A binder for this site on the TonB C-terminal domain-containing protein from the Telluria group faces a mixed chemical problem. Hydrophobic side chains lie beside a strand whose backbone offers hydrogen bonds, and the surrounding loops carry both positive and negative charges. Every structure and outcome here is computed, and none comes from a binding measurement.

Target sequence: MKQLCTAAVLATLTACAHAGSSEPAQRPVVEFSSCAKPAWPQQDLAAGHTGTVTLAFTVDEHGAVKDSSIVKSSGHPALDEAARSGIAKCRFKNGPGETTLQYVWIQEHGK

Starting nanobody (VHH): EVQLVESGGGLVKPGGSLRLSCAASGFTFSVYAMAWFRQAPGKEREFVSAINNNGNTDYADSVKGRFTISRDNAKNSLYLQMNSLRAEDTAVYYCARLRGGHASTDPDDFGFWGQGTLVTVSS

In silico complex, binder last:
Amino acid sequence: MKQLCTAAVLATLTACAHAGSSEPAQRPVVEFSSCAKPAWPQQDLAAGHTGTVTLAFTVDEHGAVKDSSIVKSSGHPALDEAARSGIAKCRFKNGPGETTLQYVWIQEHGK
Amino acid sequence: EVQLVESGGGLVKPGGSLRLSCAASGFTFSVYAMAWFRQAPGKEREFVSAINNNGNTDYADSVKGRFTISRDNAKNSLYLQMNSLRAEDTAVYYCARLRGGHASTDPDDFGFWGQGTLVTVSS
């Protein structure tokens, strides 16, 4: 009843809804199945190094990484670079855009 | 020691809903990616959904739009809201913790597992 009258006016606003500006720009998020695990740098593995690196990525509309950087170091440059380069090969959903993520280097026995 | 305890499984009719919970203890929950896997009789364990330490989520294609993973770091708990359940969803559901990193769907990358909770979807 009254919804149809409103819809008729807002039907001309299909351009408004199609303008898409009201729908959110979602931040890119990694597609988990697309990632290979970054390899442990052998010297860092042998030395028992651990830490968390914060990475930033710029993702294109196809879900590919166009740029990446280290925002906060784990304290171990080789761990930082291994994480950055490995995650840069992942696909992301909801591109284009920018996002950050943390990669956790933890040594658990028996891997 | 790491403990993961699932609950919330049961018998439900097709089209119904269940909410699974996983209580975690013995580790800093907020640092780790967590996942749900399931295993139907005679089948391999398969990925259902994961949520990483950054709050990013992913889902198996078979459950997208019906299942929602979430976590509450203050309560050390992982959840799976399962809606529009189908007979094919019948399985033991497992909570699992990733060894390290940020994301995986490969069960071999998960170092700790709960004992599972049975979900049966049947008329």

Numbering is sequential along each chain, not an antibody scheme. Every substitution is made in the binder, on the parent sequence, meaning the best-scoring design so far. Only a design that scores above the parent replaces it.

In CDR1, V31 grazes target V104 and I106. What does the much larger side chain of V31W do?

Prediction: The design scores below the parent sequence and has no reliable pose. The indole may be too bulky for this spot.

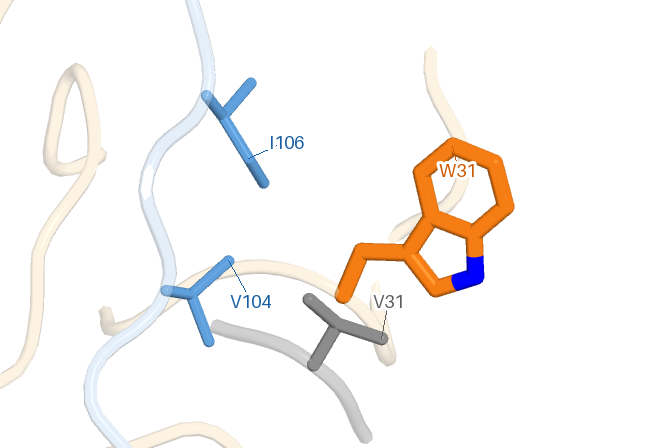
V31W beside target V104 and I106, with the old side chain gray, the new one orange and target residues blue. In every panel, a dashed line is a polar contact in that particular model; the text goes by what most predictions agree on, which may be fewer bonds.

In CDR3, H102 rests against target V30, I87 and Y103, and T105 against target F32 and S33. How do H102F and T105P fare together?

Prediction: The pair scores below the parent, with no dependable placement. Proline may restrict the loop, but the two effects cannot be separated.

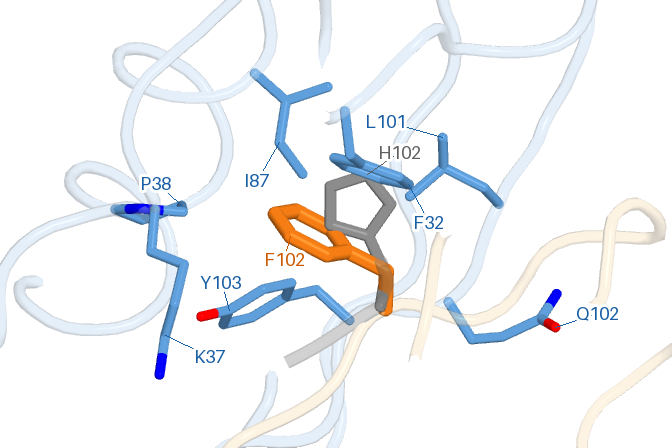
H102F among target residues including I87, L101 and Y103.

A50 in CDR2 and T105 both touch target F32, and T105 also meets target S33. What follows from A50W with T105S?

Prediction: It scores below the parent, and its binding mode is uncertain. Tryptophan could crowd target F32, or threonine's methyl group could be missed.

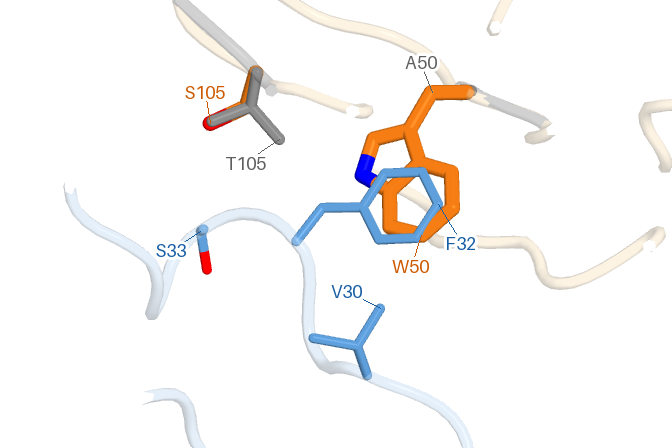
A50W and T105S laid onto the earlier pose, near target V30, F32 and S33.

H102 contacts target V30, I87 and Y103, while nearby binder S104 brushes target F32. What about H102I with S104W?

Prediction: This combination scores below the parent. Without a trustworthy pose, losing one ring and adding a larger one are both plausible causes.

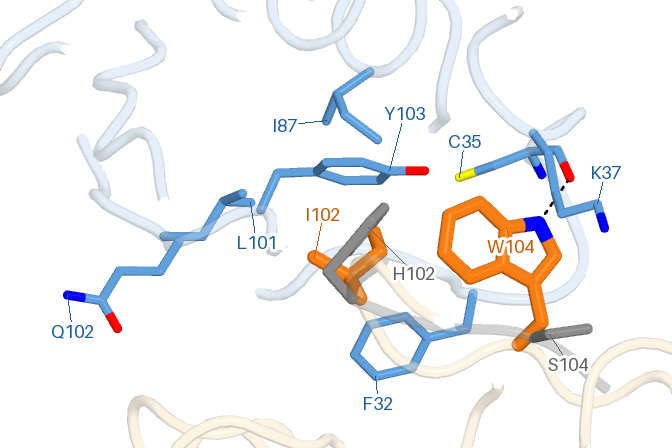
H102I and S104W with target F32, I87 and Y103.

N54 in CDR2 lies on target L101 and hydrogen-bonds to the backbone of target Q102. G101 in CDR3 shares a backbone hydrogen bond with target V104. How do N54P and G101A compare?

Prediction: Together they score below the parent, leaving the pose unresolved. Proline removes a hydrogen-bonding amide and alanine adds bulk near the strand, so either may contribute.

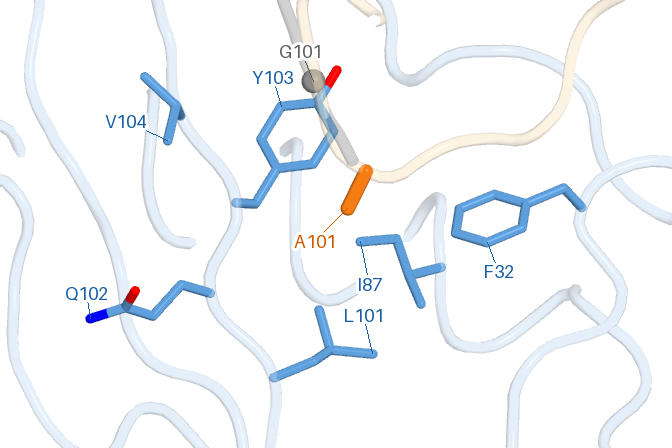
G101A beside target Q102, Y103 and V104.

D58 in CDR2 touches target F32, hydrogen-bonds to its backbone and forms a salt bridge with target K93. What does the charge reversal D58R do?

Prediction: It scores below the parent and cannot be placed reliably. A positive charge may be unwelcome near target K93.

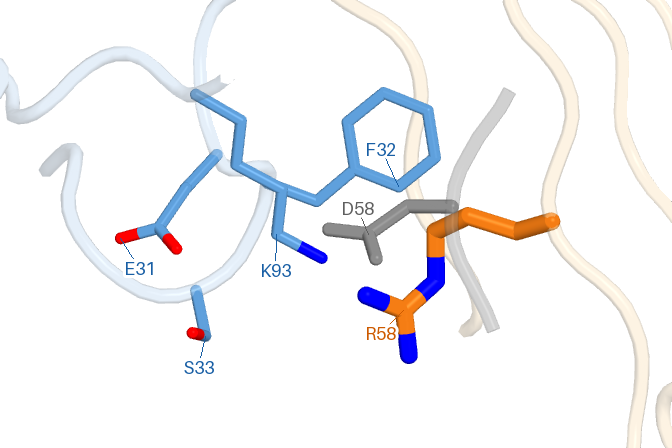
D58R near target E31, F32, S33 and K93.

G101 pairs with the backbone of target V104, and binder A103 sits against target F32. How does CDR3 take G101F with A103Y?

Prediction: The design scores below the parent, with no clear pose. Two aromatic rings may need more room than this close approach allows.

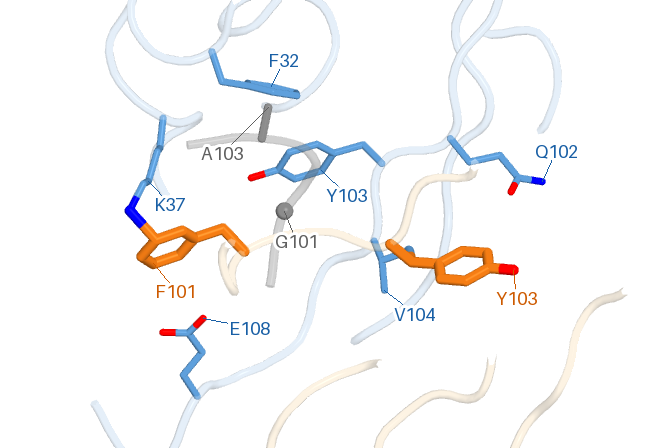
G101F and A103Y with target F32, Y103 and V104.

N56 in CDR2 touches target V29 and F32, and H102 meets target V30, I87 and Y103. What comes of N56S with H102F?

Prediction: This design scores above the parent and becomes the new parent sequence. S56 keeps target V29, while F102 adds target C35 and L101 to histidine's contacts. Binder N53 and N54 gain hydrogen bonds to the backbone of target Q102 and T100, respectively, and binder R99 gains a salt bridge to target E108. D58 loses its hydrogen bond and salt bridge. Fuller packing or a better-seated CDR2 may explain the gain, but neither substitution is isolated.

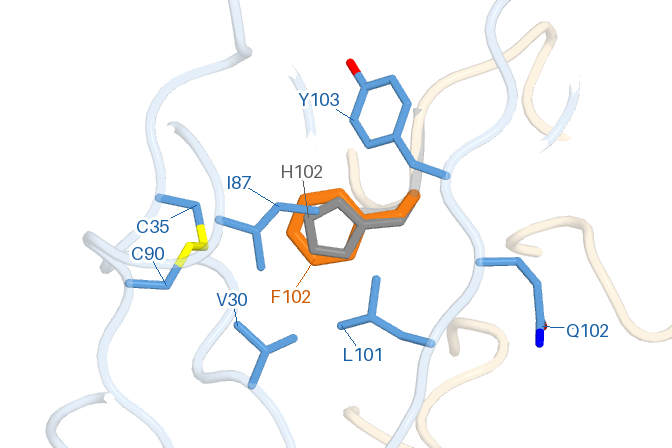
H102F among target V30, C35, I87, L101 and Y103.

G101 bonds through its backbone to target V104. What happens with G101P?

Prediction: The score falls far below the parent's, and no reliable pose remains. Proline lacks a backbone NH and limits backbone angles, either of which could disrupt pairing with the strand.

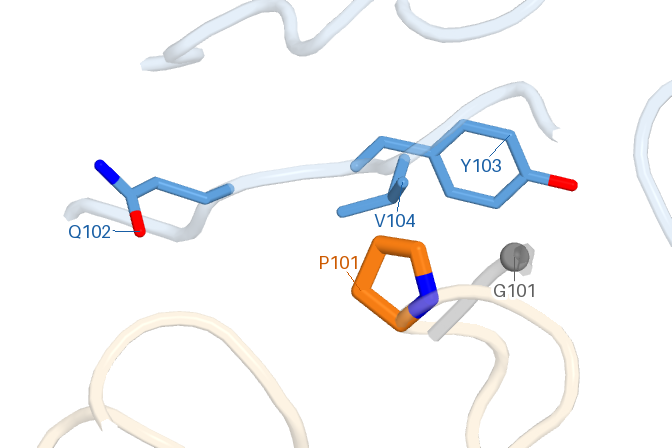
G101P beside target Q102, Y103 and V104.

With G101 bonded to target V104 and A103 resting on target F32, how do the polar substitutions G101H and A103N fare?

Prediction: They score far below the parent, with uncertain placement. As with the aromatic pair, added size is a likely obstacle.

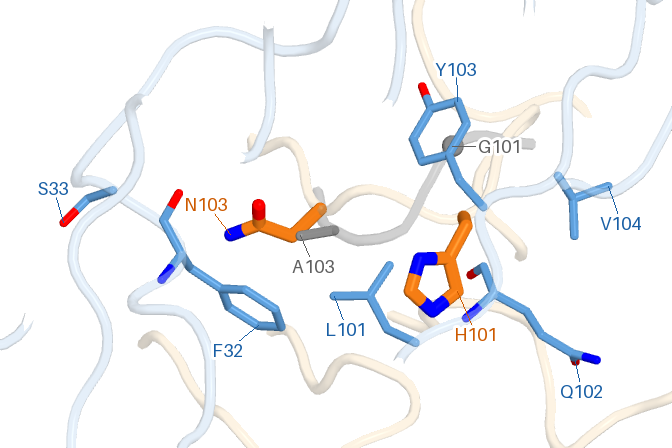
G101H and A103N near target F32, Y103 and V104.

N53 in CDR2 leans on target Q102 and hydrogen-bonds to its backbone. What is the effect of N53Y?

Prediction: This design scores far below the parent and lacks a dependable pose. Tyrosine probably cannot reproduce the short amide's bond in the same space.

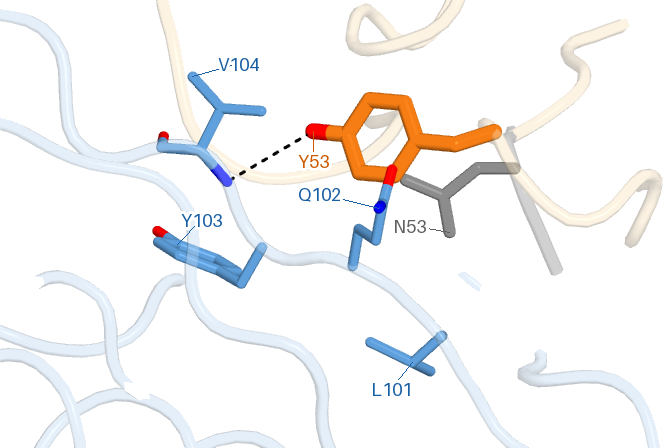
N53Y beside target L101, Q102, Y103 and V104.

N54 touches target L101 and hydrogen-bonds to target T99 and the T100 backbone, while S56 contacts target V29. What do N54W and S56Y bring?

Prediction: The pair scores far below the parent, and its contacts are unresolved. Large rings probably fit poorly where small polar groups approach the target backbone.

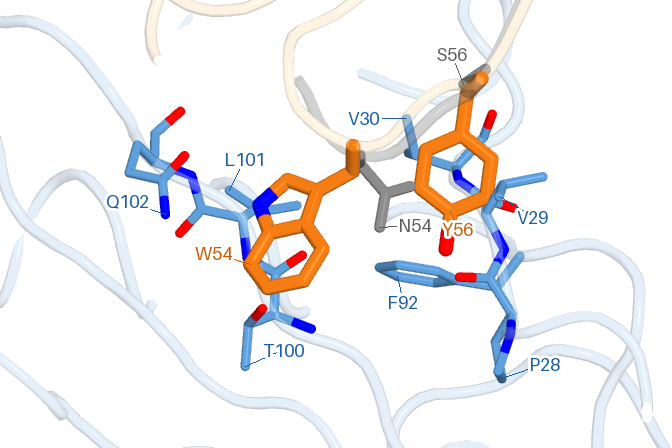
N54W and S56Y laid onto the earlier pose, near target V29, T100 and L101.

In the current parent, D58 simply rests against target F32. What does one more methylene group, D58E, do?

Prediction: It scores far above the parent and is carried forward. E58 also rests against target F32, so the contacts do not explain the large gain.

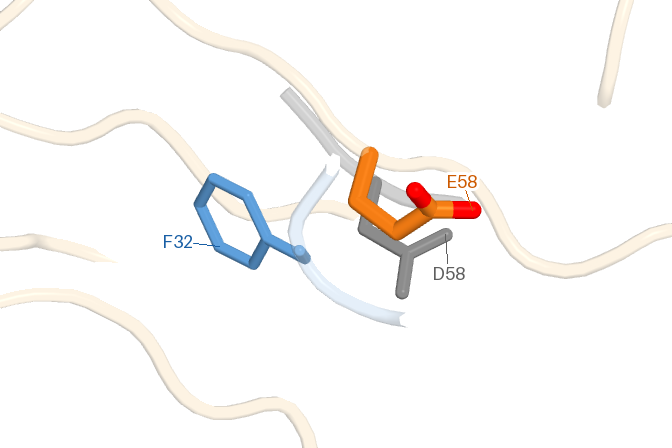
D58E beside target F32.

G55 in CDR2 skims target V29, and R99 in CDR3 forms a salt bridge with target E108. How does G55Y with R99S compare?

Prediction: It scores about level with the parent, which is kept. Y55 grazes target R27, and S99 only brushes target I106 and E108. Binder N54 gains a backbone hydrogen bond to target R27 but loses contacts with target P28, V29 and V30. The salt bridge may be dispensable, or the changes may offset each other.

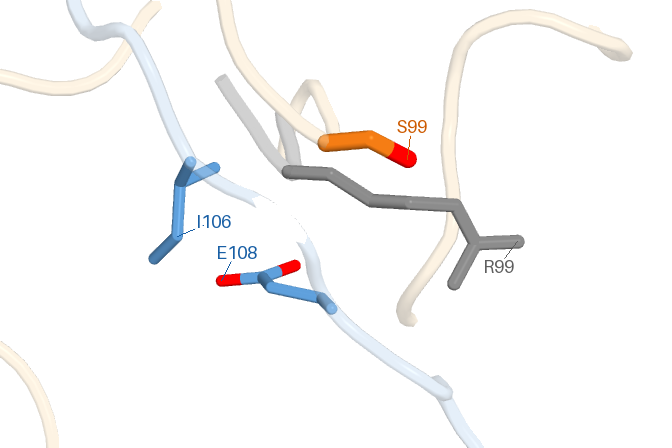
R99S near target I106 and E108.

R99 pairs with target E108, and F102 sits among target V30, C35, I87, L101 and Y103. What results from R99N with F102H?

Prediction: The design scores above the parent and takes its place. N99 lightly touches target I106, H109 and G110, and H102 keeps all of phenylalanine's partners except C35. Binder F112 gains contact with target G110, while N54 loses its bond to the backbone of target P28. CDR3 may settle better against the target's terminal loop, though neither substitution can take sole credit.

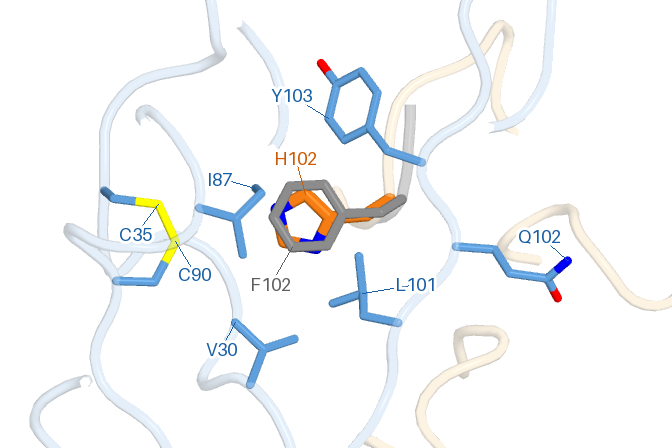
F102H among target V30, C35, I87, L101 and Y103.

S56 now contacts target V29, V30 and F32 and hydrogen-bonds to the V30 backbone. How does S56M fare?

Prediction: It scores far below the parent. M56 touches only target V29. Binder N54 loses hydrogen bonds to target V30 and T99, and F112 leaves target G110. Serine's small size and hydroxyl probably support a network that methionine cannot.

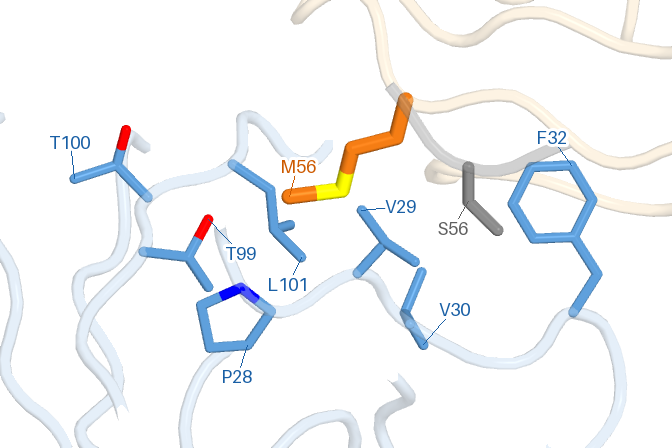
S56M near target V29, V30, F32 and T99.

G101 still shares its backbone hydrogen bond with target V104. What does a flexible side chain, G101M, do here?

Prediction: The result is a score far below the parent's, without a trustworthy pose. Methionine keeps the backbone NH, so crowding or the loss of glycine's backbone freedom is the likelier cause.

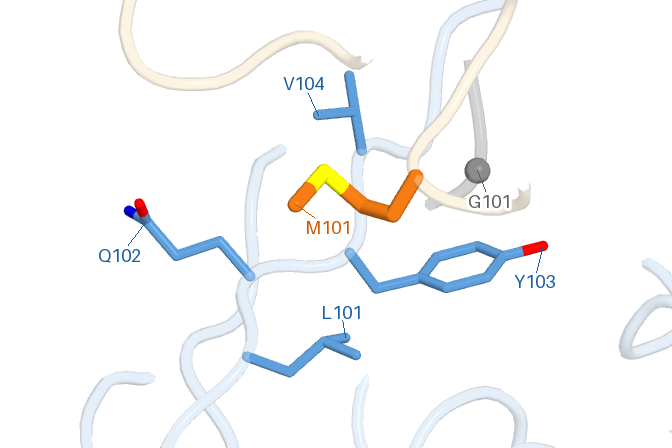
G101M laid onto the earlier pose, beside target Q102, Y103 and V104.

V31 now lies against target Q102 and V104. What follows from V31L?

Prediction: It scores far below the parent. The pose shifts, leaving L31 only grazing target E108. Compact, beta-branched valine may fit the strand in a way that longer leucine cannot.

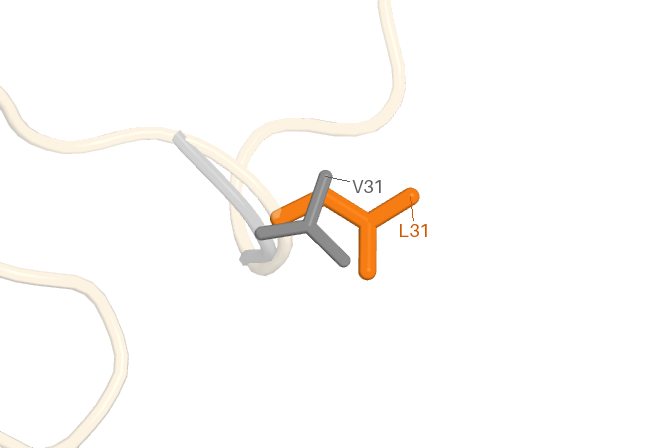
V31L, with the old binder laid onto the new pose.

V31 contacts target Q102 and V104, and E58 contacts target F32. How do V31L and E58D fare together?

Prediction: They score far below the parent, with no reliable pose. Both may contribute, since single substitutions favor valine over leucine at 31 and glutamate over aspartate at 58.

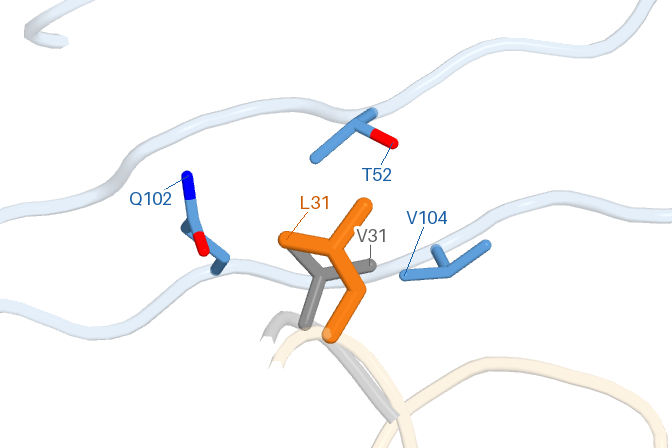
V31L with target T52, Q102 and V104.

The best design overall carries N56S, D58E and R99N, with histidine restored at 102. It scores far above the start, and its interface is predicted with confidence.

Final sequence: EVQLVESGGGLVKPGGSLRLSCAASGFTFSVYAMAWFRQAPGKEREFVSAINNNGSTEYADSVKGRFTISRDNAKNSLYLQMNSLRAEDTAVYYCARLNGGHASTDPDDFGFWGQGTLVTVSS

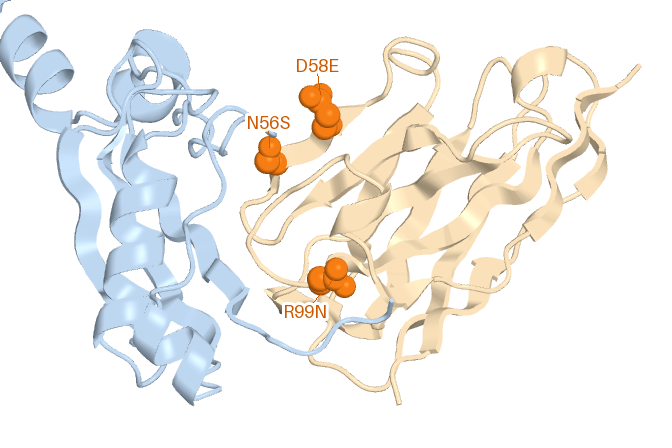
The final complex, with the target pale blue, the binder pale orange and side chains that differ from the start as orange spheres.

The predictions favor a binder that lies close along the target strand from T99 to V104. They prefer glycine at binder position 101 for backbone pairing with target V104, and valine at 31 against target Q102 and V104. In CDR2, they favor short polar side chains, N53, N54 and S56, that hydrogen-bond to the target backbone.

A ring at binder position 102, histidine or phenylalanine, covers target V30, I87, L101 and Y103. Target F32 is surrounded by binder A50, N52, S56, E58 and A103, with glutamate strongly preferred at 58. Binder D109 pairs with target K37, although no substitution tests it, and position 99 appears not to need its salt bridge.

For predicted binding, avoid replacing G101, enlarging 31, 53 or 56, or putting arginine at 58. Bulky residues at 50, 54, 103 and 104 also look unfavorable, though that evidence comes only from paired substitutions.